Student: The target is a mannose-1-phosphate guanyltransferase C-terminal domain-containing protein from Pentapetalae.

Target sequence: MVLPGFWMDIVDESAKIGEGCLIGPHVAIGSGCIVESGVRLSRCTLMRGVHVKKHACISTSIIGWHSTVGQWARVENMTILGKDVHVRDEIYSNGGVVLPHKEIKSNILNSEIVM

Starting nanobody, numbered sequentially: QVQLVESGGGLVQAGDSLRLSCAASGRTDGIARMAWFRQAPGKEREFVAAIWWSGGDTYYADSVRGRFTISKDNAKNTVNLRMNSLKSEDTAIYYCAAILVSPFYLDDDGDLTIYWGQGTQVTVSS

Computed backbone of the complex, before any changes:
């Protein structure tokens, strides 16, 4: 039995996970992360210090260190956020690649690179 | 550092196929995603296709979906773009891009780096 196939989630014990979250499969959550209530995570990696606000949905993405994902945001389809990136509430990212230290105020509809 | 070397470009007729390859070398252990972009004369660079390195998921721009196929060869650290049913609108310089997250560990602070190849010209005559 290979871990990847049934994809045990790896959640650091210091992470704070709110009520009603759906986590998995294939989720890794680093130390100090805060995942607020109602969040859905699948096939994604939250690096250390990431804060995911209520009802956000993240799939097939990497969220870089100390980044935030706003309430009801949808981050999916190979999105990669650099460190200290802040995605506003209700933003949709479809494959965005965001360099560090950016605030994302509008949707990323195609796999764009935000510098 | 990561070096990306593209190959396979050329001059072809509309309707033809081409296969581009991009070989990654150097410190490649942090590759998260590889992609193809293109830039036509007088236009901004635009996304073509991407492949998720760990799972092989793919994503295509609408303009190429159904005609282009991105794939990878883990043993050779290469990504390929098979381009079928080429149109004159596909004429562009095609760039390979690698997105690295280094170090790729949860708890070490790291950073995101983008590496680009030099580009390979694809010209489609009608």
């Amino acid at each position: 039995m290979v871990l990847p196939g049934f994809w045990m989630d790896i959640v650091d014990e210091s992470a704070k996970i709110g009520e009603g979250c759906l986590i998995g499969p294939h989720v890794a959550i680093g130390s100090g992360c805060i995942v607020e209530s109602g969040v859905r995570l699948s096939r994604c990696t939250l690096m250390r210090g990431v804060h995911v606000k209520k009802h956000a949905c993240i799939s097939t993405s990497i969220i870089g260190w100390h980044s935030t994902v706003g309430q009801w945001a949808r981050v999916e389809n190979m999105t990669i956020l650099g460190k200290d990136v802040h995605v506003r509430d209700e933003i949709y990212s479809n494959g965005g690649v965001v360099l560090p230290h950016k605030e994302i105020k509008s949707n990323i509809l195609n796999s764009e690179i935000v510098m | 550092q990561v070096q990306l070397v593209e190959s396979g470009g050329g001059l072809v007729q509309a309707g033809d196929s081409l296969r581009l390859s991009c070989a990654a070398s150097g410190r490649t252990d942090g590759i998260a995603r590889m992609a193809w972009f293109r830039q036509a004369p007088g236009k901004e660079r635009e996304f073509v296709a991407a492949i998720w390195w760990s799972g092989g998921d793919t994503y295509y721009a609408d303009s190429v979906r159904g005609r282009f196929t991105i794939s990878k060869d883990n043993a050779k650290n290469t990504v390929n773009l098979r381009m079928n049913s080429l149109k004159s609108e596909d004429t562009a310089i095609y760039y390979c891009a690698a997105i690295l997250v280094s170090p790729f560990y949860l708890d070490d602070d790291g950073d995101l780096t983008i590496y680009w190849g030099q580009g390979t010209q694809v010209t489609v005559s009608s």

Tutor: All structures here are computed, and so is every verdict on whether binding rises, falls or holds; none is measured.

Student: Does mutating the binder's Gly110 to Lys, in CDR3, compromise recognition of the target?

Tutor: No, predicted recognition is essentially unaffected. Glycine only grazes the target's Trp65 and Lys83, and lysine finds no lasting partner. The binder's Tyr105 and Leu106 gain contacts while Phe37, Tyr59 and Val101 lose some, perhaps an even trade. The starting design remains the incumbent.

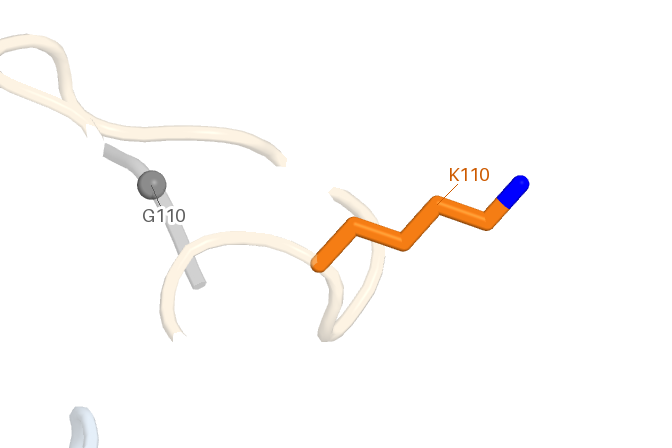
Gly110 to Lys, with the old binder overlaid on the new pose, the old residue gray and the new orange; target residues, blue in close-ups, are too distant to appear. The close-ups each come from a single predicted structure, whose polar contacts are dashed; the text follows the consensus of the predictions, so the two can differ.

Student: What is the expected affinity change for Tyr59 to His, in CDR2?

Tutor: None to speak of, so the incumbent stays. Tyrosine lies against the target's Asn77, Met78, Asn94 and Ser111 and hydrogen-bonds to Asn94. The smaller histidine keeps only Asn77 and Met78, suggesting that the hydrogen bond is dispensable.

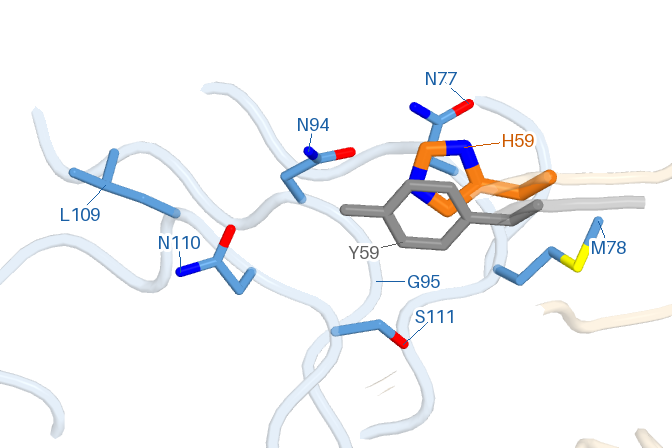
Tyr59 to His, near the target's Asn77, Met78, Asn94 and Ser111.

Student: How would you describe the impact of Pro103 to Trp, in CDR3, on binding?

Tutor: Negative, most likely, and we leave it out. Proline merely brushes the target's Trp65, whereas tryptophan reaches Val2, Thr45 and Met47. But despite some gains nearby, the binder's Phe104 leaves target Ile62, and its Leu106 leaves Ala28 and Gly30. Exchanging a rigid proline for a bulky ring may disturb the loop.

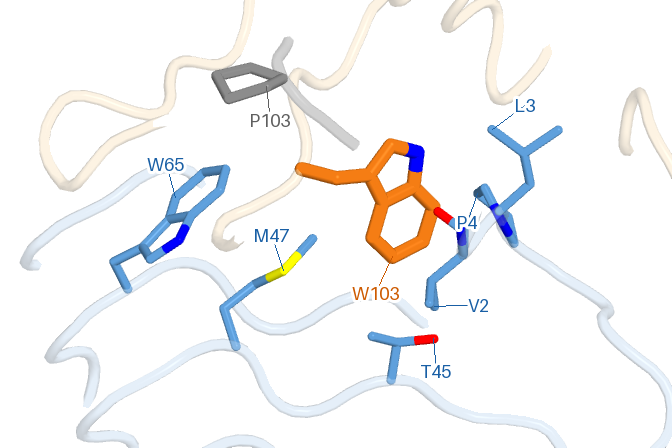
Pro103 to Trp, with target Val2, Thr45, Met47 and Trp65.

Student: Does Gly110 to Arg compromise recognition?

Tutor: No, it is predicted to hold steady. Arginine only skims the target's Trp65, as glycine does, while neighboring CDR3 residues swap partners. The long, positive side chain seems to add no grip, and the incumbent stands.

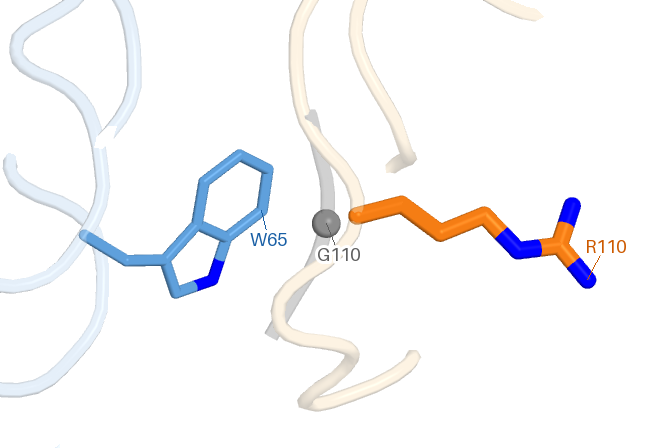
Gly110 to Arg, beside target Trp65.

Student: What affinity change is expected for Ile114 to Glu, late in CDR3?

Tutor: A large decrease, so isoleucine stays. It rests on the target's Leu99 and Ile113, and glutamate retains only Ile113. The binder's Leu112 also loses target Val97, and its Arg33 loses a hydrogen bond to Ser111. A carboxylate is probably costly against this hydrophobic patch, which poorly replaces the water around it.

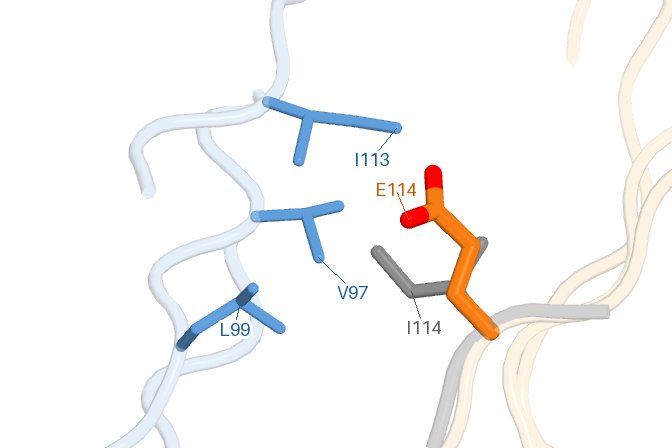
Ile114 to Glu, by the target's Val97, Leu99 and Ile113.

Student: How does Asp107 to Tyr, in CDR3, affect binding?

Tutor: Negligibly, most likely, and it isn't adopted. Aspartate hydrogen-bonds to the target's Ser31 but sits near the like-charged Asp12. Tyrosine lies against both instead, keeping the backbone hydrogen bond to target Arg48. Relief from repulsion may offset the lost hydrogen bonds, including that from binder Leu106 to target Trp65.

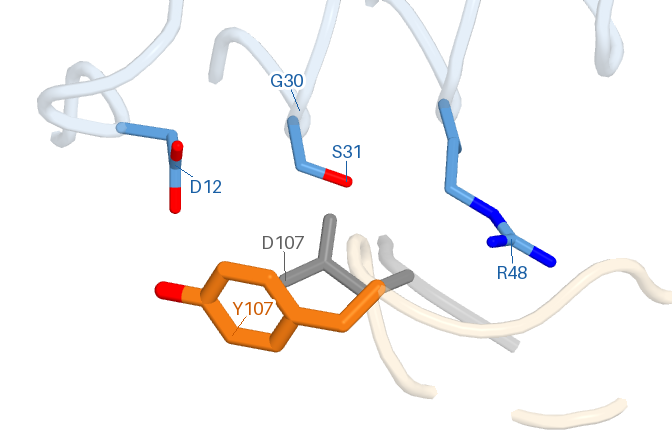
Asp107 to Tyr, with target Asp12, Ser31 and Arg48.

Student: Does Gly110 to Glu compromise recognition?

Tutor: No, the prediction is about level, leaving the incumbent in place. Glutamate hardly reaches the target's Trp65 and forms no salt bridge with Lys83, while nearby contacts reshuffle. Neither sign of charge seems to help at this position.

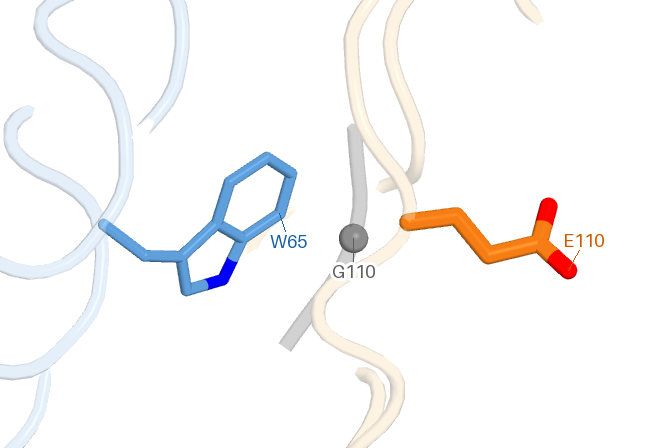
Gly110 to Glu, next to target Trp65.

Student: What is the expected affinity change for Arg33 to Ile, in CDR1?

Tutor: A steep decrease, so we keep arginine. It lies along the target's Met78 and Ile80 and hydrogen-bonds to Ser111 and the backbone of Met78 and Gly95. Isoleucine is shorter, and its side chain cannot donate hydrogen bonds. The mutant cannot be placed reliably on the target, so its contacts are uncertain, but arginine looks like an anchor.

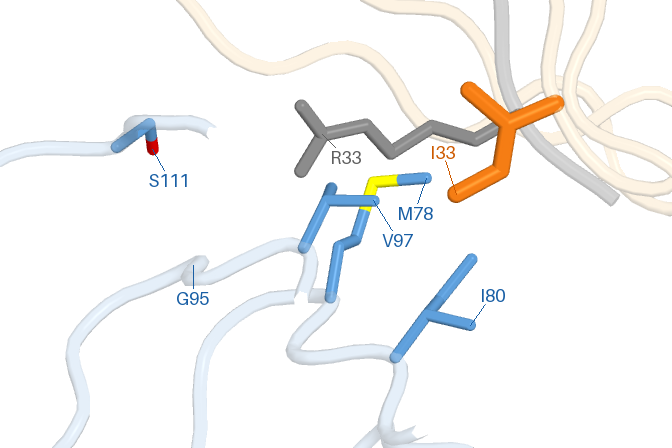
Arg33 to Ile, with target Met78, Ile80, Gly95, Val97 and Ser111.

Student: How would you describe the impact of Gly110 to Tyr on binding?

Tutor: Positive, most likely, and this design becomes the incumbent. Where glycine makes only glancing contact, tyrosine nestles against the target's Met47, Gly64, Trp65, Gly82 and Lys83 and hydrogen-bonds to the Leu81 backbone. A flat ring with a polar tip apparently fills a site that the flexible, charged side chains miss. Meanwhile, the binder's Val101 leaves target Trp65, and its Phe104 moves from Met47 and Ile62 to Ala28, Ile29 and Gly30.

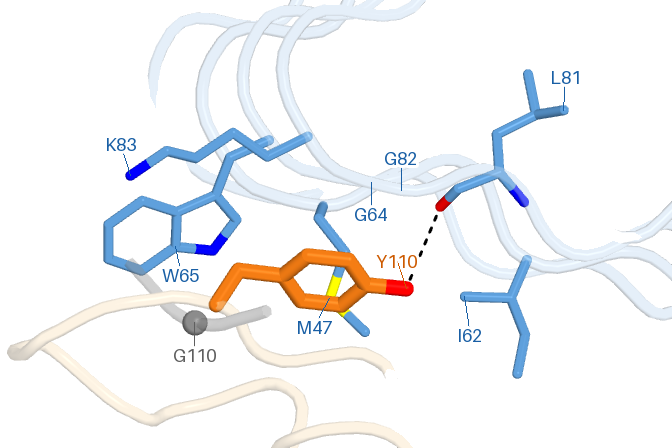
Gly110 to Tyr, among target Met47, Gly64, Trp65, Leu81, Gly82 and Lys83.

Student: On that background, does Phe104 to Tyr, in CDR3, compromise recognition?

Tutor: Yes, predicted recognition is compromised, so phenylalanine stays. It covers the target's Ala28, Ile29, Gly30 and Thr45, whereas tyrosine leaves that patch and just grazes Met47 and Trp65. The added hydroxyl may lack room or a partner there.

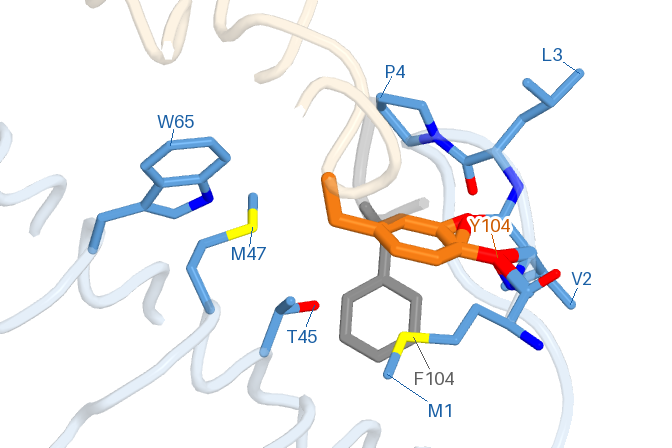
Phe104 to Tyr, with target Thr45, Met47 and Trp65.

Student: What is the expected affinity change for Tyr59 to Leu?

Tutor: An increase, and leucine joins Tyr110 in the new incumbent. Tyrosine now touches the target's Met78 and Ser111 and hydrogen-bonds to Asn94, while leucine contacts only Asn77 and Met78. A nonpolar side chain may suit the methionine, but histidine had the same partners without benefit in the earlier background, so contacts alone don't explain the gain.

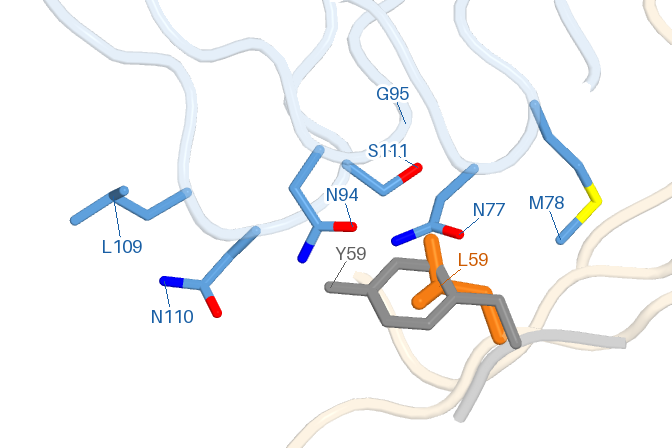
Tyr59 to Leu, near target Asn77, Met78, Asn94 and Ser111.

Student: What impact does Val101 to His, in CDR3, have on binding?

Tutor: Strongly negative, most likely, so valine remains. It sits at the edge of contact with the target's Ile62 and Ile80, and histidine presses against Ile62. That added contact doesn't account for the loss. Possibly a larger, polar ring fits poorly beside these hydrophobic residues, or valine helps shape the loop.

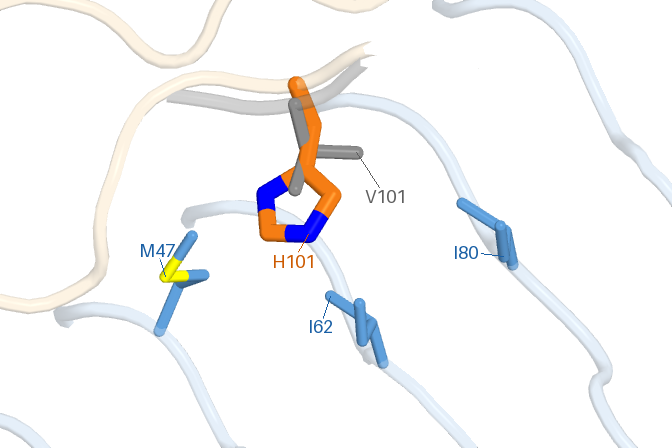
Val101 to His, by target Met47, Ile62 and Ile80.

Student: Does Asp107 to Tyr compromise recognition in the present incumbent?

Tutor: No, again it is predicted to be unaffected, and aspartate stays. Here aspartate only brushes the target's Arg48 and Trp65. Tyrosine lies against Arg48 and hydrogen-bonds to it through its own backbone, yet this seems to add little.

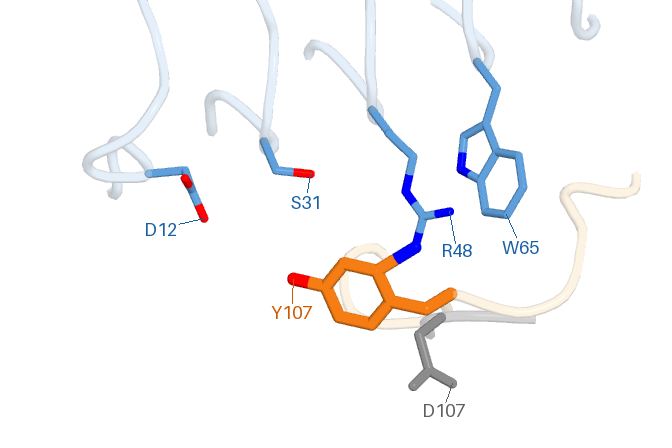
Asp107 to Tyr, with target Asp12, Ser31, Arg48 and Trp65.

Student: What affinity change is expected for Phe104 to Asn?

Tutor: A decrease, so the incumbent holds. The small, polar asparagine gives up the target's Ala28, Ile29, Gly30 and Thr45 and settles nowhere else. A new salt bridge from binder Asp108 to target Arg48 apparently cannot compensate. Together with the tyrosine result, this suggests the patch prefers a nonpolar ring.

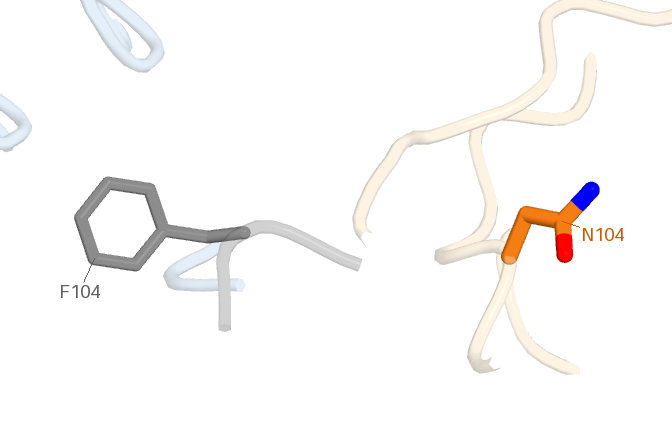
Phe104 to Asn, with the old binder overlaid on the new pose and no target residue near enough to draw.

Student: How would you describe the impact of Leu59 to Met on binding?

Tutor: Negligible, most likely, and leucine is retained. Methionine keeps the target's Met78, drops Asn77 and extends to Asn94, Gly95 and Ser111. The wider reach brings no evident benefit, so nonpolar contact with Met78 may be enough.

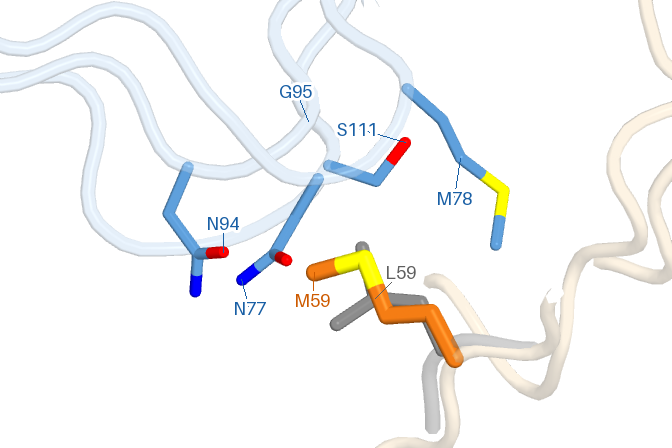
Leu59 to Met, with target Asn77, Met78, Asn94, Gly95 and Ser111.

Student: Does Thr58 to Phe, in CDR2, compromise recognition?

Tutor: No, predicted recognition is about the same, and threonine stays. Both residues only skim the target's Met78, so the ring probably has little surface to bury.

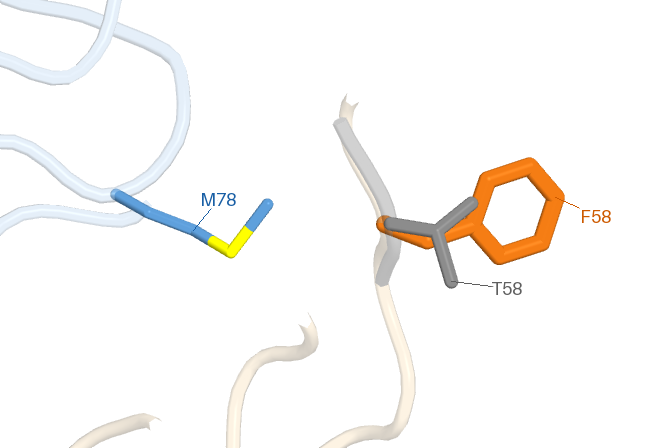
Thr58 to Phe, beside target Met78.

Student: Which design is best overall?

Tutor: The one carrying Gly110 to Tyr and Tyr59 to Leu. It has a confidently modelled interface and is predicted to bind far better than the start.

Final sequence: QVQLVESGGGLVQAGDSLRLSCAASGRTDGIARMAWFRQAPGKEREFVAAIWWSGGDTLYADSVRGRFTISKDNAKNTVNLRMNSLKSEDTAIYYCAAILVSPFYLDDDYDLTIYWGQGTQVTVSS

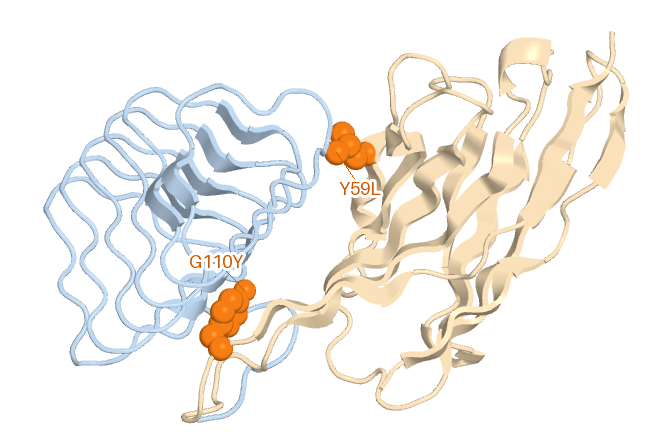
The whole final complex, with the target pale blue, the binder pale orange and the mutated side chains as orange spheres.

Student: What does this target want from a binder?

Tutor: The predictions favor hydrophobic coverage secured by well-placed hydrogen bonds. On the binder, that means Arg33 reaching the target backbone at Met78 and Gly95, and Tyr110 sitting beside target Trp65 and bonding to the Leu81 backbone. They also favor a nonpolar ring at 104 over the target's Ala28 to Gly30, leucine or methionine at 59 against target Met78, and hydrophobic Ile114 by target Ile113.

Other modelled contacts were never tested by mutation. The binder's Trp52, Ile99 and Leu112 gather around target Ile80, and its Asp109 pairs with target Lys83. In the framework, Phe37 and Trp116 meet target Ile113, and Phe47 meets target Ser111.

The predictions argue against isoleucine at binder position 33, histidine at 101, tryptophan at 103, polar groups at 104 and negative charge at 114. Charge at 110 and aromatic rings at 58 or 107 appear to gain nothing, and extra contacts alone are no assurance of a better design.